# Tuning a nanobody against a bacteriocin immunity protein

The target was a bacteriocin immunity protein from Streptococcus ferus, possibly a single domain of it.

Target sequence: MGRLKWFSGGEDRRREALTVIGDLVSDLSEKTGNQSLHNLLTSYRDELESEGASMPFILSRLNLDISRLIREEGISLSKEESKQLTKLRQLLTIRYGY

Starting nanobody, numbered sequentially along the chain: QVQLQESGGGLVQAGGSLRLSCAASGSISSDYVVGWYRQAPGKQRELVAVISELGTWYADSVKGRFTISRDNAKNTVYLQMDSLRPEDTAVYYCNAQNARRRSENYWGQGTQVTVSS

Here is the predicted structure of the unmutated complex.
Amino acid sequence: MGRLKWFSGGEDRRREALTVIGDLVSDLSEKTGNQSLHNLLTSYRDELESEGASMPFILSRLNLDISRLIREEGISLSKEESKQLTKLRQLLTIRYGY
Amino acid sequence: QVQLQESGGGLVQAGGSLRLSCAASGSISSDYVVGWYRQAPGKQRELVAVISELGTWYADSVKGRFTISRDNAKNTVYLQMDSLRPEDTAVYYCNAQNARRRSENYWGQGTQVTVSS
Repeated sequence: MGRLKWFSGGEDRRREALTVIGDLVSDLSEKTGNQSLHNLLTSYRDELESEGASMPFILSRLNLDISRLIREEGISLSKEESKQLTKLRQLLTIRYGY
Repeated sequence: QVQLQESGGGLVQAGGSLRLSCAASGSISSDYVVGWYRQAPGKQRELVAVISELGTWYADSVKGRFTISRDNAKNTVYLQMDSLRPEDTAVYYCNAQNARRRSENYWGQGTQVTVSS
């Protein structure tokens, strides 16, 4: 079994994105009133779990879609939810000046 | 329906520059994520750069050399490619996908970039 030792680069970011989305979906399942955001996150989680070399593209779409959904439906986010959405955006951040 | 047409490819020597254009026949401005992909012979297609209203992203292999930008008035997305290397040789494809209407996903036919050493 020892073939799965470690990952670097995009696979680590994909796993972290899935973890953050999973935490958000779990948190939202305990609430009413945010069903649209829950459904959207579930759909993107399914897409990210499929094999693909376009994780940054999918995540770029997700962030845009979330931003518009929150504005259009007037969704109120908890502090924890806001932190997790910020984390999703930061997964695309390219480090400059380090 | 949106049709995408890539242009600006060609043959260039290493260290040179090219600017690719992805012109859209319809609006692709605020609701779309646009990406440039490339595919070299015998290799899998890879994502090179992405642009949306929220920002840009670049693959590590091109960061600092390639710049993606958008001109909304012309319905066109550009890929400025500087300091080109032979390993940048590929067919470059433009892809635009609506973030909320996933069936609205469009690809161009590709433009060849060849970088000689």

All structures here were computed, and each change in binding reflects a model's prediction for that variant's interface rather than a measurement.

## CDR1 and CDR2 over the target's F57 and L64

The first round combined G35→T in CDR1 with L54→N in CDR2, and predicted affinity fell sharply. The binder's G35 had only grazed the target's F57, while its L54 had rested against the target's N63 and L64. Asparagine is a polar substitute for an oily side chain, but the variant could not be placed reliably, and neither substitution could be singled out.

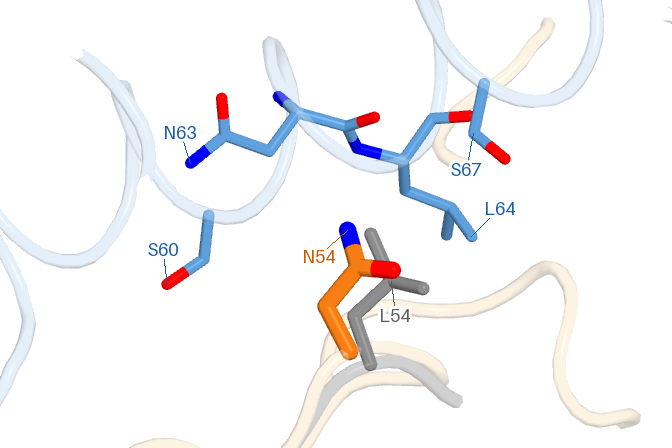
L54→N near the target's S60, N63, L64 and S67, with the variant laid onto the earlier pose, the old side chain gray, the new one orange and target residues blue. Dashes in these pictures mark polar contacts in a single prediction; the text follows the consensus of the predictions, so the two can differ.

Next came S30→T in CDR1 and S52→R in CDR2, which greatly reduced predicted binding. Both serines had just brushed the target's L64. A long, positive arginine may have fitted poorly beside this arginine-rich surface, though with no dependable pose that remained a guess.

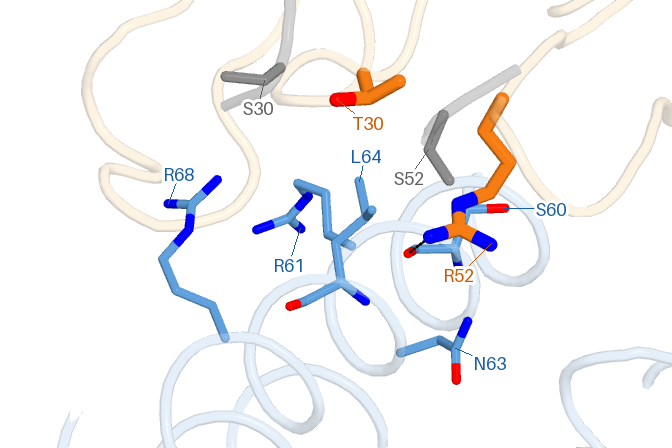
S52→R and S30→T near the target's S60, R61, N63, L64 and R68.

With V33→G alone, predicted affinity was far lower. This CDR1 valine had nestled among the target's F57, S60 and R61. Glycine has no side chain to fill that space, a likely reason why no convincing complex emerged.

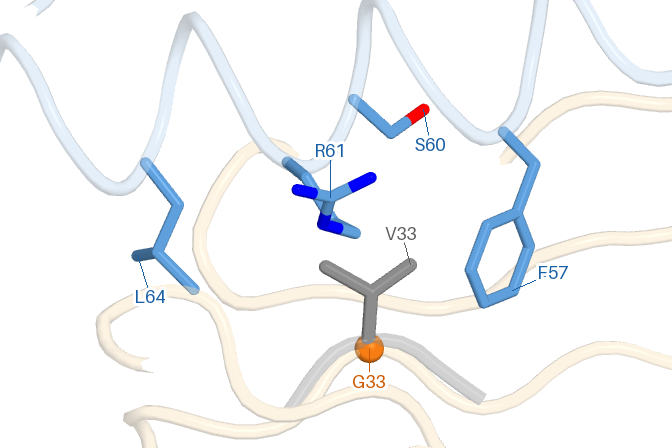
V33→G, laid onto the earlier pose, with the target's F57, S60, R61 and L64.

## CDR3 along the target's R61

A99→V raised predicted affinity. The alanine had touched the target's R61 and L64, and its backbone had hydrogen-bonded to the target's Y44. Valine lost that bond but kept the other contacts and reached the target's D65. The binder's V33 also gained the target's L64 and its L54 gained the target's S67, while its Q97 stopped hydrogen-bonding to R61. Snugger packing apparently outweighed the lost bonds, and this variant became the template.

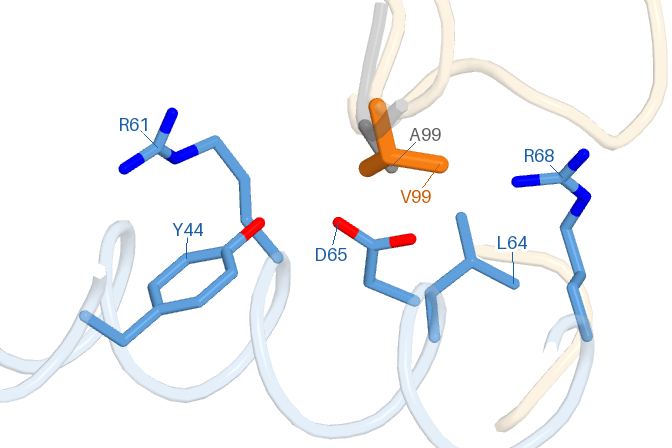
A99→V among the target's Y44, R61, L64, D65 and R68.

Pairing N95→F with R102→Y left predicted binding much reduced. Phenylalanine leaned on the target's F57, which asparagine had hardly reached. Tyrosine lay against the target's R61, giving up the arginine's hydrogen bond to the target's S43 and its positive charge. New polar links from the binder's S30 and R100 to the target's R68 and D65, respectively, evidently did not compensate. Either substitution could have been responsible.

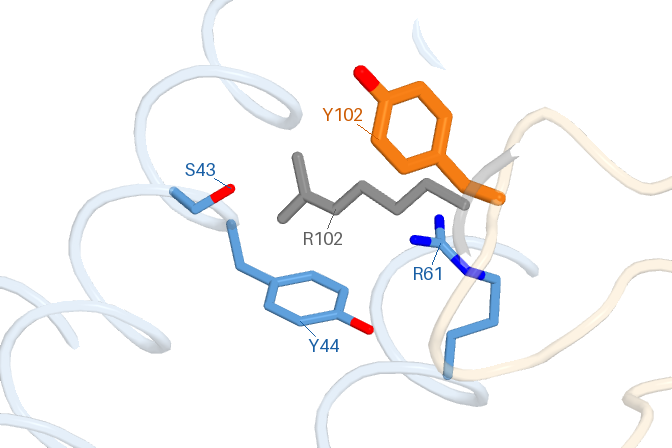
R102→Y beside the target's S43, Y44 and R61.

## Positions 53, 54 and 33 around the target's L64

After E53→D in CDR2, predicted binding was essentially unchanged. Glutamate had lain against the target's L64 and formed a salt bridge with its R71. The shorter aspartate lost the bridge and only skimmed L64, suggesting that these contacts contributed little. The template kept its glutamate.

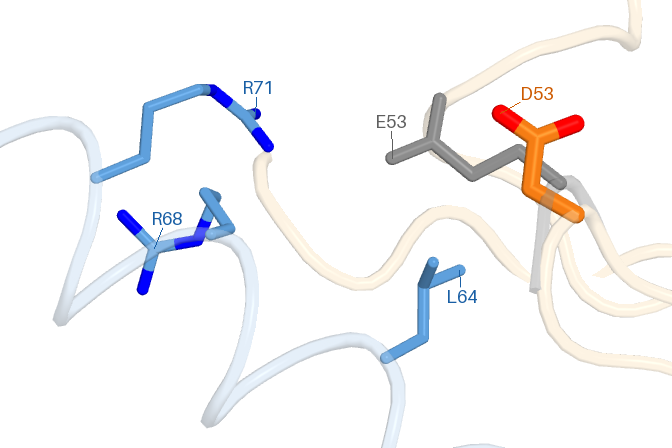
E53→D near the target's L64, R68 and R71.

Predicted affinity dropped steeply with L54→H. Leucine had covered the target's N63, L64 and S67, whereas histidine held on to L64, hydrogen-bonded to S67 and left N63. The binder's R100 also came near the target's like-charged R71. A flat, polar ring seemed a poor replacement for leucine's nonpolar surface, even with a new hydrogen bond.

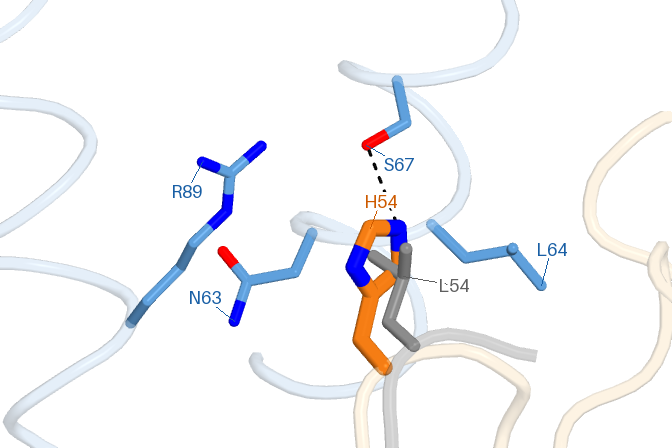
L54→H with the target's N63, L64, S67 and R89.

V33→I lengthened the side chain by one carbon, and predicted affinity was far lower. Isoleucine still met the target's F57, S60 and R61 but lost its L64. The binder's L54 and R100 also slipped off the target's S67 and R68, respectively. Since glycine had fared badly too, the site appeared to need something very close to valine's size.

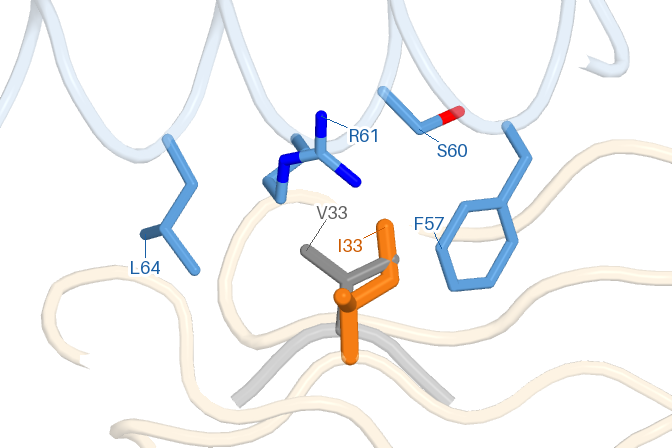
V33→I against the target's F57, S60, R61 and L64.

## CDR3 and CDR1 from the target's F57 to D65

Together, N95→M and Q97→S improved predicted binding. Methionine settled against the target's F57, which asparagine had only grazed. Glutamine had pressed on the target's F57 and R61; serine stayed on F57 and hydrogen-bonded to R61. The binder's R102 also came to rest on R61, while its L54 left the target's S67. A flexible nonpolar chain plausibly suited the aromatic ring, and a small hydroxyl the arginine, but their shares could not be separated. Both entered the template.

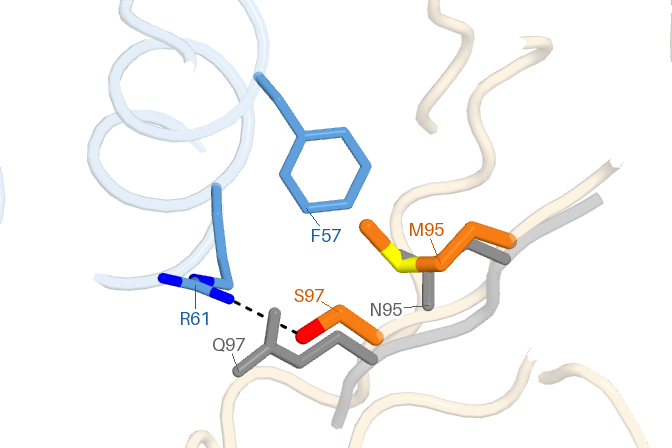
Q97→S and N95→M beside the target's F57 and R61.

Y32→V in CDR1 made little difference to predicted affinity. Tyrosine and valine each had only a glancing contact with the target's L64, so the ring was probably dispensable, although the binder's V99 did lose touch with the target's R61. The template stayed as it was.

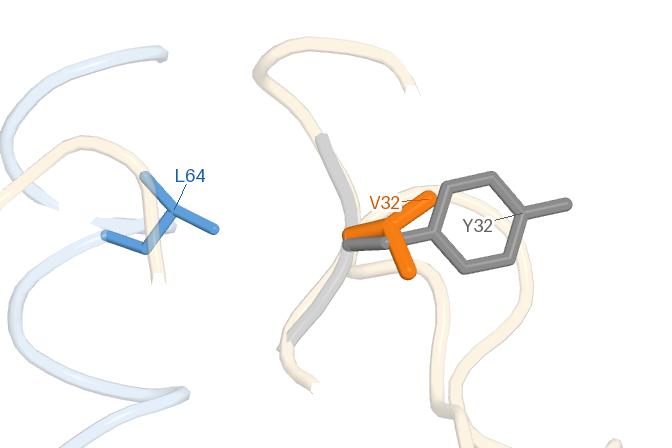
Y32→V near the target's L64.

The round with G35→L and V99→P brought a large fall in predicted affinity. Glycine had sat at the edge of the target's F57, and valine across its R61, L64 and D65. Leucine could have crowded the interface, or proline could have bent CDR3, but the model found no trustworthy arrangement to examine.

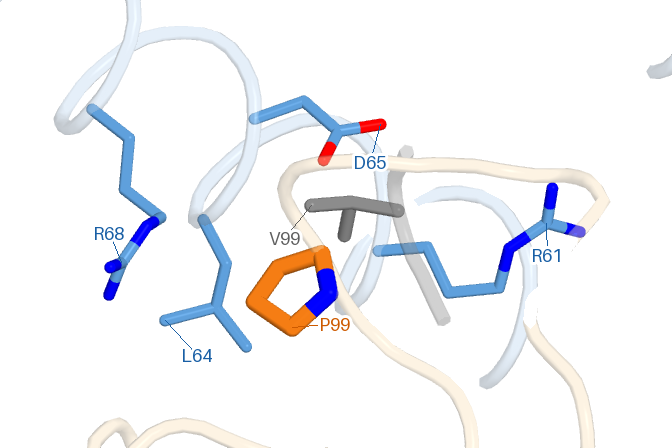
V99→P with the target's R61, L64, D65 and R68.

When L54→S was combined with V99→F, predicted binding was severely reduced. Serine merely brushed the target's S60 and L64, where leucine had sat firmly on its N63 and L64. Phenylalanine kept valine's partners and added the target's R68. The thinner contact at binder position 54 echoed the histidine result, though an oversized ring at 99 may also have hurt.

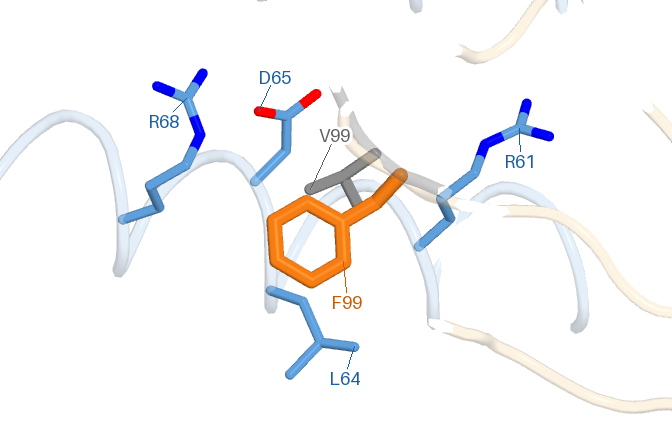
V99→F among the target's R61, L64, D65 and R68.

## CDR2, CDR1 and the patch around the target's L92

V34→P with Y58→G sent predicted affinity far lower. Binder position 34 only grazed the target's F57 before and after. Tyrosine had no consistent partner, and glycine scarcely met the target's Y98. Yet the nanobody shifted, and its W57 came off the target's L92. Proline and glycine both alter backbone flexibility, so the cause may have lain in the binder's own shape.

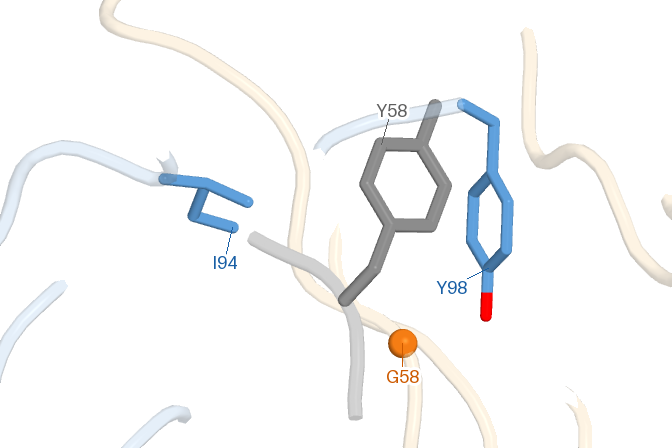
Y58→G near the target's I94 and Y98.

On its own, L54→G lowered predicted affinity. Glycine lost the target's N63 and kept only a faint touch on its L64, again pointing to the value of leucine's packing. The fall was smaller than histidine's on the earlier template, perhaps because an empty space cost less than an ill-matched ring.

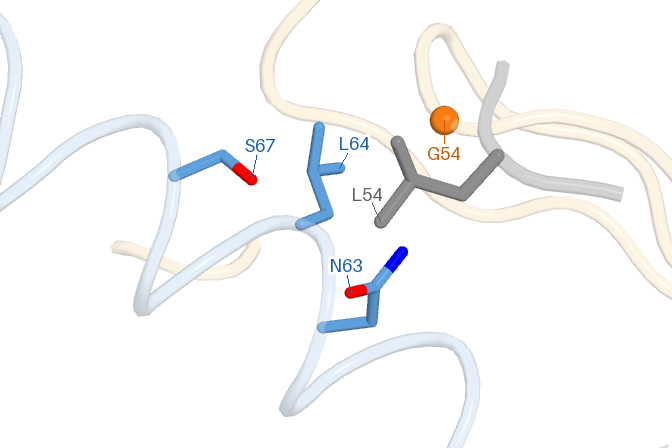
L54→G beside the target's N63, L64 and S67.

Predicted binding was greatly reduced by V33→P together with Y58→F. Proline kept the target's F57, S60 and R61 but, like isoleucine, lost its L64, while phenylalanine just reached the target's G97. The pose moved, pulling the binder's L47, W57 and V99 off the target's F57, L92 and R61, respectively. Fresh contacts from the binder's Y32 to the target's R61, L64 and D65 apparently did not offset this.

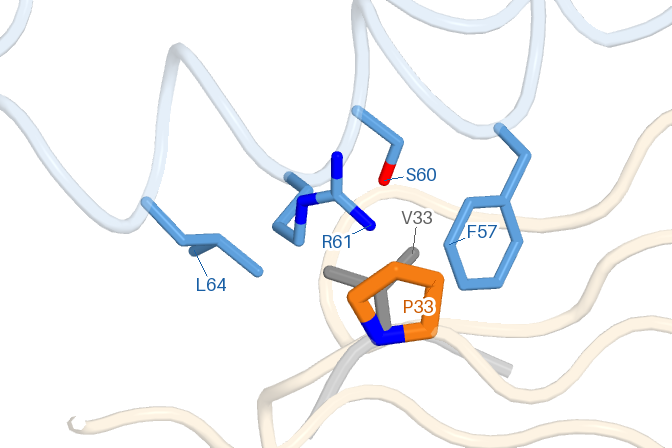
V33→P with the target's F57, S60, R61 and L64.

Y58→F by itself left predicted affinity about level, and it was not carried forward. Neither ring had a lasting target contact, so the hydroxyl seemed unimportant. This implicated the proline in the preceding round's loss.

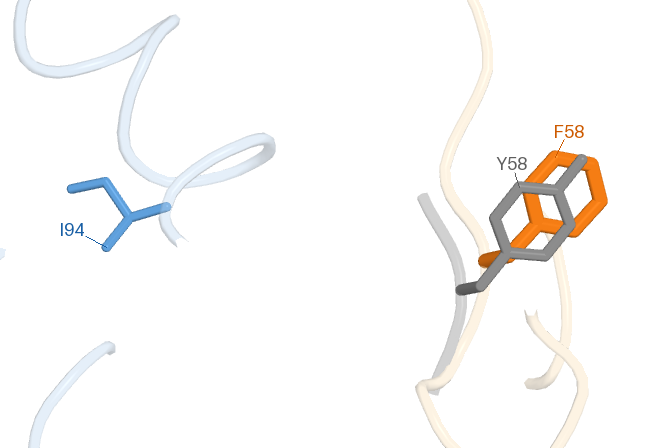
Y58→F near the target's I94.

With D31→L in CDR1 and T56→V in CDR2, predicted affinity fell. Aspartate had lightly touched the target's L64 and R68, whereas leucine found no regular partner. Valine brushed the target's I94, where threonine had made no stable contact, and the binder's W57 lost the target's L92. That loss, or removing a negative charge near R68, might have mattered, but the contacts did not settle it.

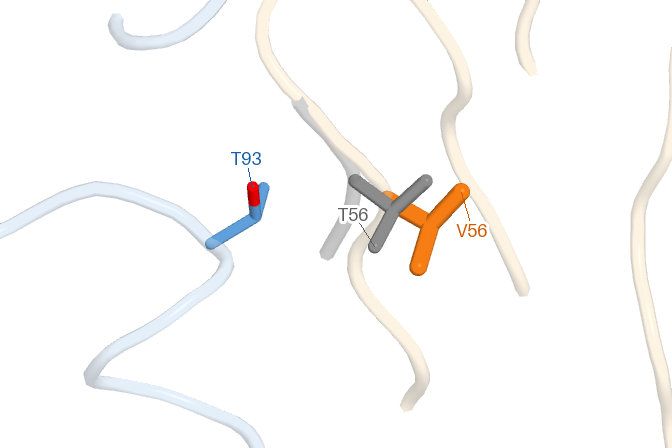
T56→V near the target's T93.

## What the predictions favor

The best design carried N95→M, Q97→S and A99→V, all in CDR3. Its predicted affinity was far higher than the starting nanobody's, with moderate confidence in the modelled interface.

Best design: QVQLQESGGGLVQAGGSLRLSCAASGSISSDYVVGWYRQAPGKQRELVAVISELGTWYADSVKGRFTISRDNAKNTVYLQMDSLRPEDTAVYYCMASNVRRRSENYWGQGTQVTVSS

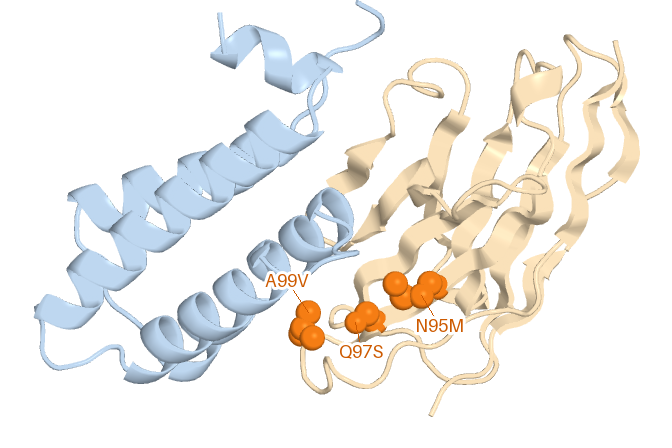
The whole final complex, with the target pale blue, the binder pale orange and side chains that differ from the start as orange spheres.

The predictions favored closely fitted nonpolar side chains along the target's helix from F57 to D65. In the binder, that meant valine at 33 against F57, S60, R61 and L64, leucine at 54 over N63 and L64, and valine at 99 across R61, L64 and D65. Methionine at 95 and serine at 97 were favored as a pair, covering the target's F57 and hydrogen-bonding to its R61.

Around this core, the binder's L47 and V50 also lay on the target's F57, and its W57 on the target's P56 and L92. Its R100 and R102 formed salt bridges with the target's E72 and E47, respectively. None of these was changed alone, so their importance remained an inference. Binder positions 32, 53 and 58 each tolerated the single substitution tried.

The predictions argued against shrinking, enlarging or stiffening the binder's V33, and against polar residues or glycine at 54. Replacing G35, or introducing proline at 34 or 99, also went badly, though only in paired substitutions. Above all, they discouraged trading well-fitted nonpolar packing around the target's F57 and L64 for extra polar contacts.